The binder covered a long, largely hydrophobic helical face of a chemotaxis protein from Methylobacterium. It was an 82-residue minibinder, with two helices joined by a short loop.

Target sequence: MNGQITYLNAGPGSEQTTMEPAPTDASNTIEKVRELLYGNAMRSQGRRVEDLREAMTDLEQRMVQRFNDMQKSIDALALSLRMEQSNAVRAIGGAVTEMGRQISALADRNP

Starting binder: SQKENAKNIIKVLKEIKKDLKKFKKLAKEVKKDVDDDDKEFVKELIKYLVKLIKVAEEKIKQAKKLLKIIEEKEEEEEEEED

In silico complex, binder last:
């Protein structure tokens, strides 16, 4: 056969921008592992180690993905706060310049 | 809103942490009922879950730090109105 041994979770990467699988995917993975550790593994002892190893790998991949997504959100928020401070300083400068123009225009109308 | 975004990040991370803790509790219960070879495997799973819980806690701390910055900024804006 081919190198399919290492392929895992190919389904979520189909693309699209409406990605919010995180809470549902995490719950489904935890339920699957719970069944392997407590329910199905007790009934089928001969496969239990291999099924648990597969579920562990699946859990790791899903949790790493969720943590990476959360880290990206944290980093984006941090960047947004820094850029907002810089933009606020620039906007103040522009407002002061415009106020100067309005004051000058008012003075010209009331010699 | 930045504040709502920070709160949502914290909420999601706390949900992940709660699910990992439920998983860890289940693994500890199963460890009591399996033979010695399987106990070692379940023990490694528990160790890995503890590691993931710690990662979640670290990211919660980062998000809470950002939320504190946002809240301090809002307090400063309110003081300027006084």
């Amino acid at each position: 056969m081919n190198g399919q041994i290492t392929y895992l979770n190919a389904g979520p990467g189909s693309e699209q921008t409406t990605m919010e699988p995180a809470p549902t995917d995490a719950s489904n993975t935890i339920e699957k592992v719970r069944e392997l550790l407590y329910g199905n593994a007790m009934r089928s002892q001969g496969r239990r180690v291999e099924d648990l190893r597969e579920a562990m790998t699946d859990l790791e991949q899903r949790m790493v993905q969720r943590f990476n997504d959360m880290q990206k959100s944290i980093d984006a928020l941090a960047l947004s706060l820094r850029m907002e401070q810089s933009n606020a300083v620039r906007a103040i400068g522009g407002a002061v310049t415009e106020m100067g123009r309005q004051i000058s225009a008012l003075a010209d109308r009331n010699p | 809103s930045q504040k709502e975004n920070a709160k949502n990040i914290i909420k999601v991370l706390k949900e992940i942490k709660k699910d990992l803790k439920k998983f860890k509790k289940l693994a500890k219960e199963v460890k009591k009922d399996v033979d010695d070879d399987d106990k070692e495997f379940v023990k490694e799973l528990i160790k890995y879950l503890v590691k993931l819980i710690k990662v979640a806690e670290e990211k919660i701390k980062q998000a809470k730090k950002l939320l504190k910055i946002i809240e301090e900024k809002e307090e400063e804006e309110e003081e300027e109105e006084d």

All structures and effects on binding here were computational calls on a modelled interface, and none was measured.

At the start, the target's Phe67 sat in the middle of the interface, surrounded by side chains from both binder helices. Its Ile74, Leu77 and Leu81 lay toward the binder's termini, and its Arg48 and Leu52 toward the loop. Each mutant was made from the running best and compared with it.

## Mutant 1: A6V/V12E

In silico, the A6V/V12E mutant's affinity declined sharply relative to the starting design. On the binder's first helix, Ala6 had grazed the target's Leu77, and Val12 had packed against its Met70. The mutant had no reliable pose to inspect. A carboxylate beside methionine could be costly to bury, and valine could crowd position 6, but the two effects could not be separated.

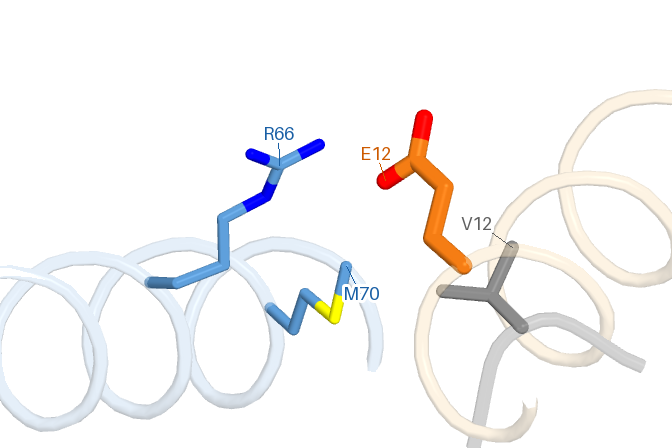
V12E near the target's Arg66 and Met70, with the old side chain gray, the new one orange and target residues blue. Only one of the repeated predictions is pictured each time, with dashes for its possible hydrogen bonds; only those that persist from model to model count as bonds in the text.

## Mutant 2: V55T/K59L

Under V55T/K59L, interaction with the target was predicted to be essentially unaffected. On the second helix, threonine kept valine's contact with the target's Phe67. Leu59 also stayed against that ring, trading lysine's hydrogen bond to the target's Gln71 for packing on Ile74. The exchange may have balanced out, and the starting design stood.

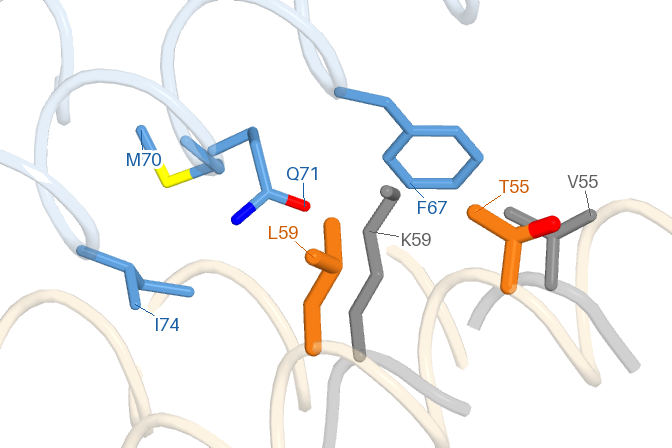
K59L and V55T beside the target's Phe67, Met70, Gln71 and Ile74.

## Mutant 3: L52A/Q62I

With L52A/Q62I, the modelled binder held the target about as firmly. Binder Leu52 had packed on the target's Met63 and Phe67, whereas alanine only brushed Thr29 and Ile30. Replacing binder Gln62 removed a hydrogen bond to Gln71 and most of its contact with Ile74. New packing from the first helix may have compensated. Neither change was kept.

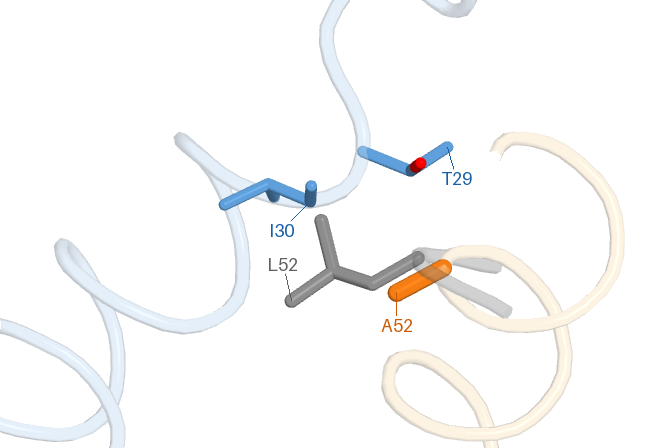
L52A near the target's Thr29 and Ile30, with the old binder laid onto the new pose.

## Mutant 4: Y48K/L66M

Scoring Y48K/L66M suggested unchanged binding, so neither was carried forward. Binder Tyr48 had rested against the target's Glu60, and lysine hardly reached it despite the complementary charge. At binder position 66, methionine kept leucine's contacts with the target's Leu77 and Ala78 but lost Ile74. A flexible hydrophobe seemed acceptable there.

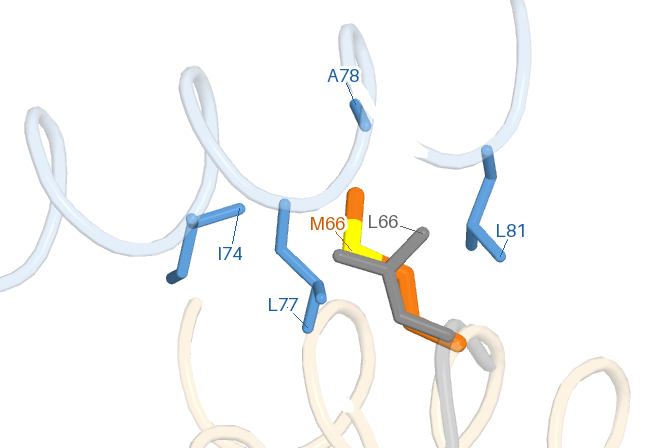
L66M among the target's Ile74, Leu77, Ala78 and Leu81, with the old binder superimposed.

## Mutant 5: L45W

L45W neither raised nor lowered the predicted affinity. Tryptophan on the binder's second helix packed against the target's Met56, just as leucine had. The larger ring found no additional partner, and leucine stayed.

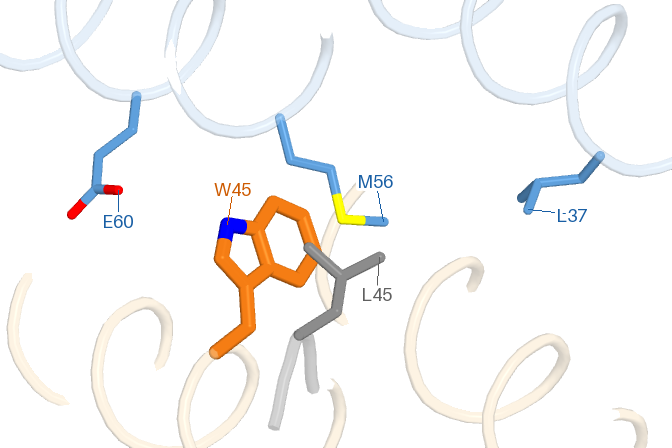
L45W with the target's Leu37, Met56 and Glu60.

## Mutant 6: L66F

With L66F introduced, the computed affinity fell. Phenylalanine kept the target's Leu77 and Ala78 and exchanged Ile74 for Leu81. The pose shifted, and contacts as distant as binder Tyr48 with target Glu60 were lost. Methionine had also given up Ile74 without an overall penalty, so the rigid ring's bulk was the likelier problem. Leucine was retained.

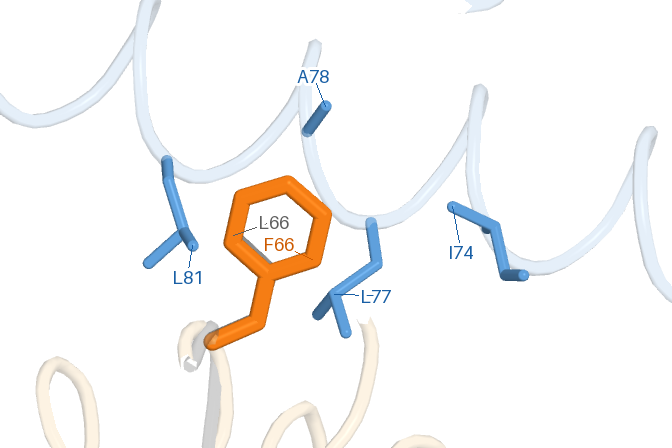
L66F against the target's Ile74, Leu77, Ala78 and Leu81, with the old binder superimposed.

## Mutant 7: D38W

In silico, the D38W mutant's affinity improved over the running best. Binder Asp38, near the start of the second helix, had formed a salt bridge with the target's Arg48. Tryptophan instead spread across the target's Met42, Gln45, Gly46 and Val49, while binder Phe23 gained packing on Leu52, Ala55 and Met56. Glycine leaves room on a helix surface for a flat ring, and covering that patch probably outweighed the ion pair. D38W became the running best.

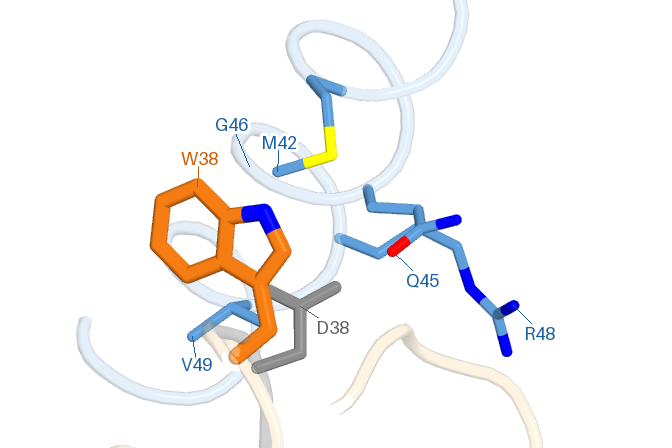
D38W with the target's Met42, Gln45, Gly46, Arg48 and Val49.

## Mutant 8: E77R

Under E77R, the modelled interaction was unaffected. Glu77, near the binder's C terminus, had no steady partner, and arginine formed a salt bridge with the target's Glu84. Peripheral ion pairs compete with water and often add little, and binder Leu20 also lost its contact with Met63. The change was dropped.

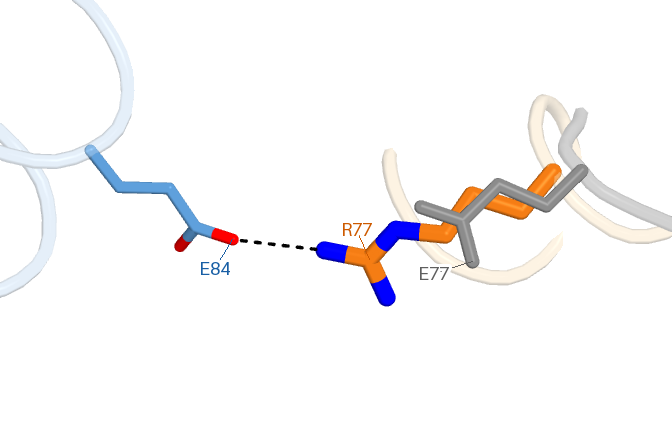
E77R beside the target's Glu84.

## Mutant 9: I16M

With I16M, the binder was predicted to hold the target more firmly. Both side chains packed from the first helix onto the target's Met63, Arg66 and Phe67, so the contacts alone did not explain the gain. Unbranched methionine may have fitted that surface more closely, and it also suits a helix better than isoleucine. I16M joined D38W in the running best.

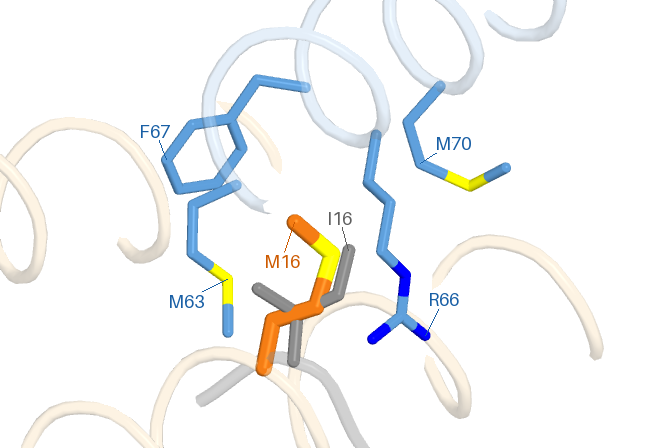
I16M among the target's Met63, Arg66, Phe67 and Met70.

## Mutant 10: L20I/V42A

Scoring L20I/V42A suggested poorer binding. Binder Leu20 had packed on the target's Leu59 and Met63, and isoleucine reached Met63 and Phe67 instead. Binder Val42 had covered the target's Val49 and Leu52, which alanine no longer held. That lost hydrophobic packing was a plausible cause, though either change could have contributed. Both were discarded.

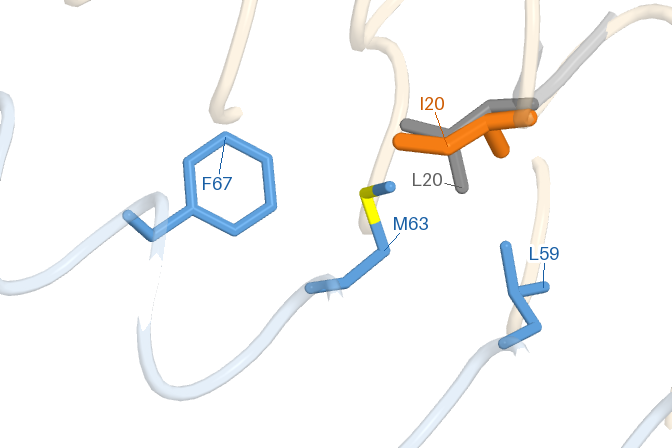
L20I near the target's Leu59, Met63 and Phe67, with the old binder superimposed.

## Mutant 11: V30I

V30I left the expected affinity where it was. Late in the binder's first helix, both valine and isoleucine packed against the target's Leu52. The extra carbon reached nothing new, and valine stayed.

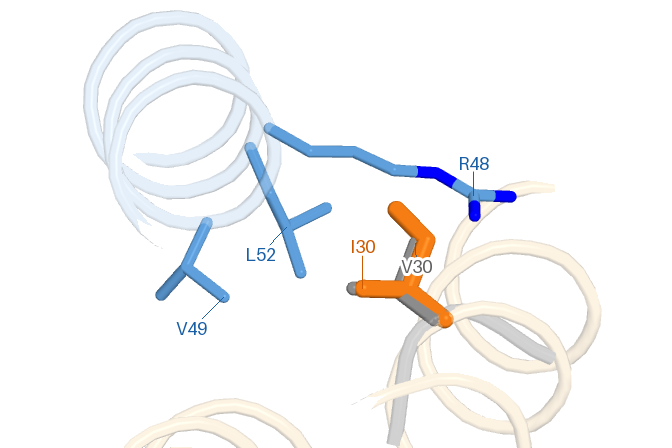
V30I with the target's Arg48, Val49 and Leu52.

## Mutant 12: F41V

With F41V introduced, the predicted affinity held steady. Binder Phe41 had started against the target's Leu52, Arg53 and Met56, but by now it only grazed Val49. The smaller valine packed on Val49, suggesting that the ring contributed little in this pose. The running best was unchanged.

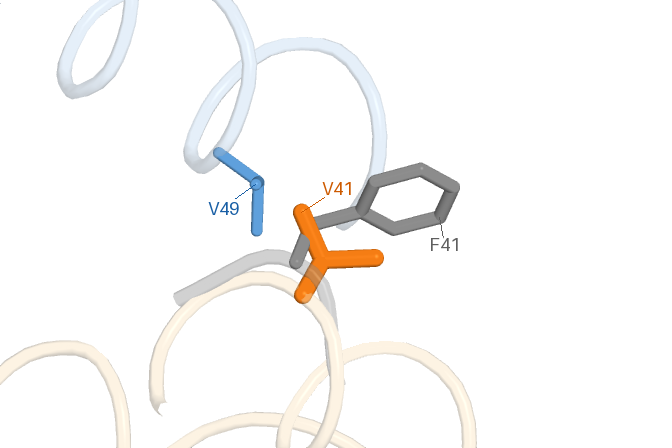
F41V beside the target's Val49, with the old binder superimposed.

## Mutant 13: A6G

In silico, the A6G mutant's affinity was on par with the running best. Glycine, like alanine, made only glancing contact with the target's Leu77, so the methyl group seemed dispensable. A distant hydrogen bond from binder Asp35 to target Gln45 disappeared without evident cost. Alanine was kept.

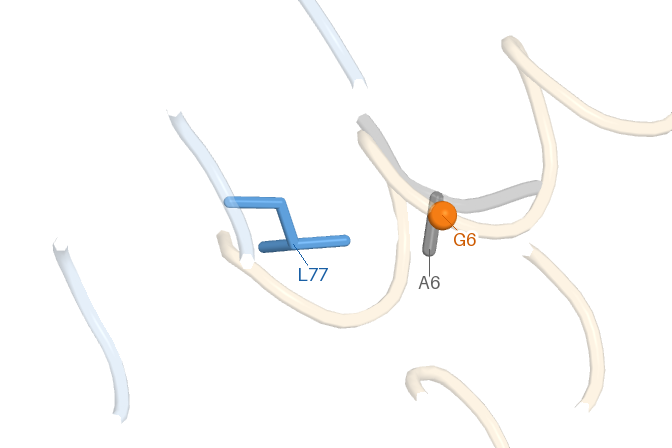
A6G near the target's Leu77.

## Mutant 14: W38Q/V55F

Under W38Q/V55F, interaction with the target was predicted to be disfavoured. Glutamine gave up tryptophan's broad patch and scarcely reached the target's Val49, and binder Asp35 lost its hydrogen bonds to Gln45. Phe55 packed on the target's Phe67 as valine had, but binder Leu13 lost contact with that ring. Either the uncovered patch or central crowding could have been responsible, and neither change was kept.

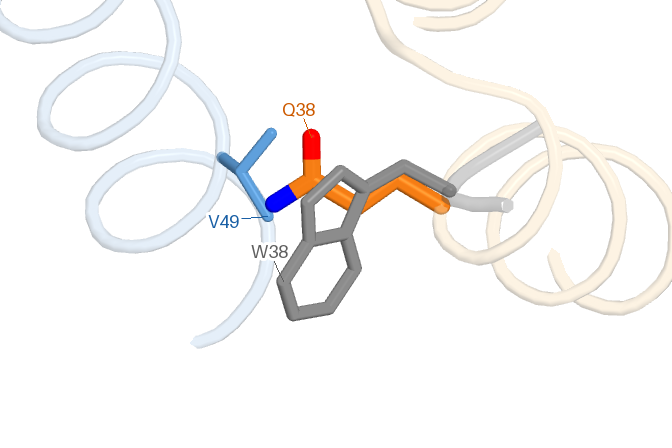
W38Q near the target's Val49, with the old binder superimposed.

## Mutant 15: W38T

With W38T, the modelled binder held the target less firmly. Threonine packed on the target's Met42 and Gln45 and hydrogen-bonded to the latter, but left Gly46 and Val49 uncovered. The pose shifted, and even a new salt bridge from binder Asp19 to target Arg62 did not compensate. This single change pointed to the value of the broad ring, which was retained.

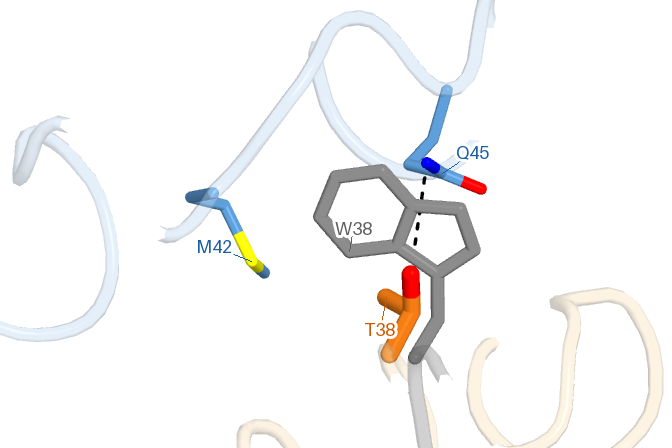
W38T with the target's Met42 and Gln45, with the old binder superimposed.

## Mutant 16: W38E

Scoring W38E suggested poorer binding as well. Glutamate kept only the contact with the target's Val49, and binder Val34 came away from Gln45. It did not recover the original aspartate's salt bridge either. The patch appeared to prefer surface coverage to charge, and tryptophan remained.

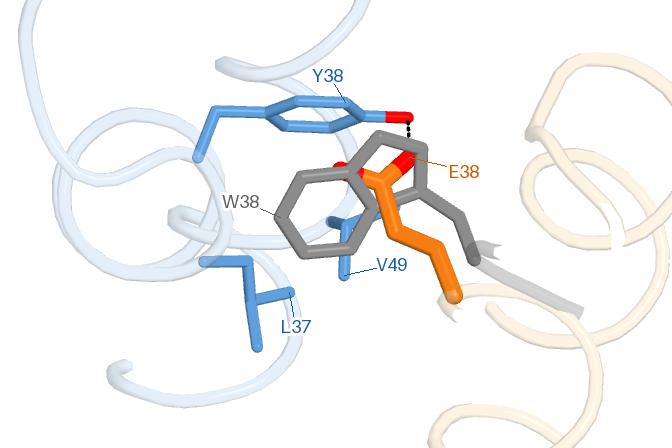
W38E near the target's Leu37, Tyr38 and Val49, with the old binder superimposed.

## Mutant 17: V30A/Y48F

V30A/Y48F lowered the predicted affinity sharply and was discarded. Alanine lost valine's hold on the target's Leu52. Binder Tyr48 had by now been packing on the target's Met56 and Glu60 and hydrogen-bonding to the latter, and phenylalanine kept only the Glu60 packing. The pose shifted, pulling binder Phe23 off the target's Leu52, Ala55 and Met56. Together the changes probably loosened this whole region, but their shares were unresolved.

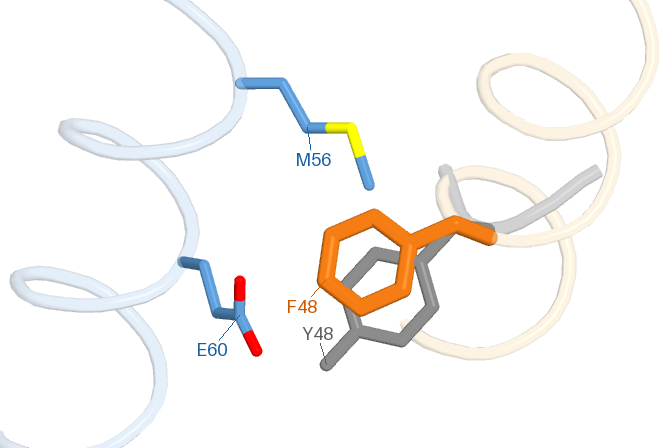
Y48F against the target's Met56 and Glu60.

## Mutant 18: Y48R/I70A

With Y48R/I70A introduced, the computed affinity rose. Binder Arg48 kept tyrosine's packing on the target's Met56 and replaced the hydrogen bond to Glu60 with a salt bridge. Arginine's reach and broad guanidinium may have allowed a pairing that lysine had missed in an earlier background. Ala70 gave up isoleucine's packing on the target's Leu77 and most of that on Leu81, where binder Ile69 now made contact. Neither change was tested alone, and both entered the running best.

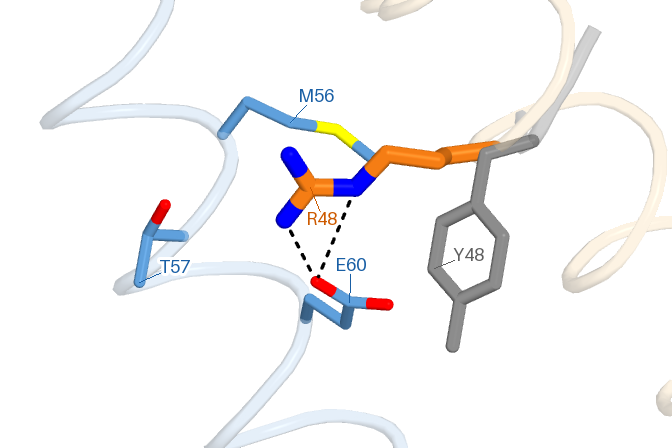
Y48R with the target's Met56, Thr57 and Glu60.

## Mutant 19: D33N

In silico, the D33N mutant's affinity matched the running best. Asp33, at the end of the binder's first helix, had lost a salt bridge to the target's Arg48 in the previous step and only skimmed that residue and Gln45. Asparagine likewise just brushed Arg48, so the charge seemed to matter little. Aspartate stayed.

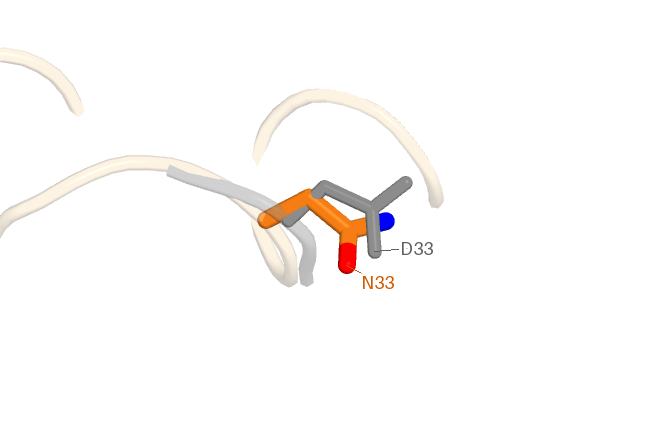
D33N, with no target residue close enough to be drawn.

## The final design

The best design was mutant 18, carrying I16M/D38W/Y48R/I70A. Its interface was modelled with confidence, and it was predicted to bind far better than the start.

Final binder: SQKENAKNIIKVLKEMKKDLKKFKKLAKEVKKDVDDDWKEFVKELIKRLVKLIKVAEEKIKQAKKLLKIAEEKEEEEEEEED

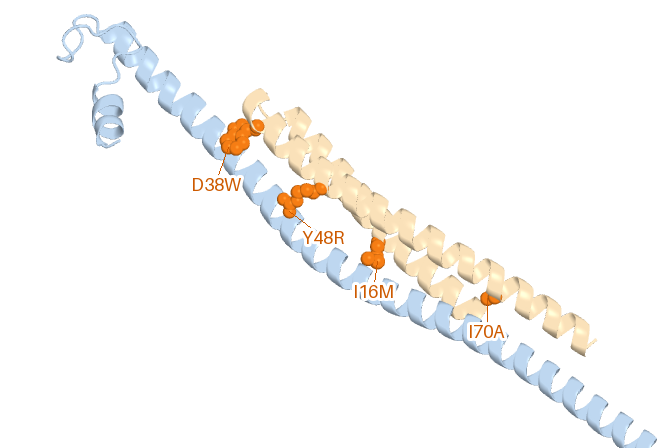
The final complex, with the target pale blue, the binder pale orange and the side chains that differ from the start as orange spheres.

## What this target wants

The predictions favoured hydrophobic coverage along the whole helical face. The clearest preference was for tryptophan at binder position 38, over the target's Gln45, Gly46 and Val49, where every smaller polar or acidic residue fared worse. Methionine at 16 was preferred to isoleucine against the target's Met63, Arg66 and Phe67. Binder Leu20, Phe23, Val30 and Val42 covered the target from Val49 to Met63, while Ile9, Val12 and Leu13 covered the stretch from Phe67 to Ile74. Position 66 suited leucine or, apparently, methionine. Position 48 seemed to want a long side chain that could lie on the target's Met56 and bond to its Glu60, with arginine favoured alongside alanine at 70.

The models argued against phenylalanine at 66 and, less certainly because the changes came in pairs, against an acid at 12, alanine at 30 or 42, and phenylalanine at 48. Extra bulk that reached no new surface and an added salt bridge at the rim brought no predicted gain.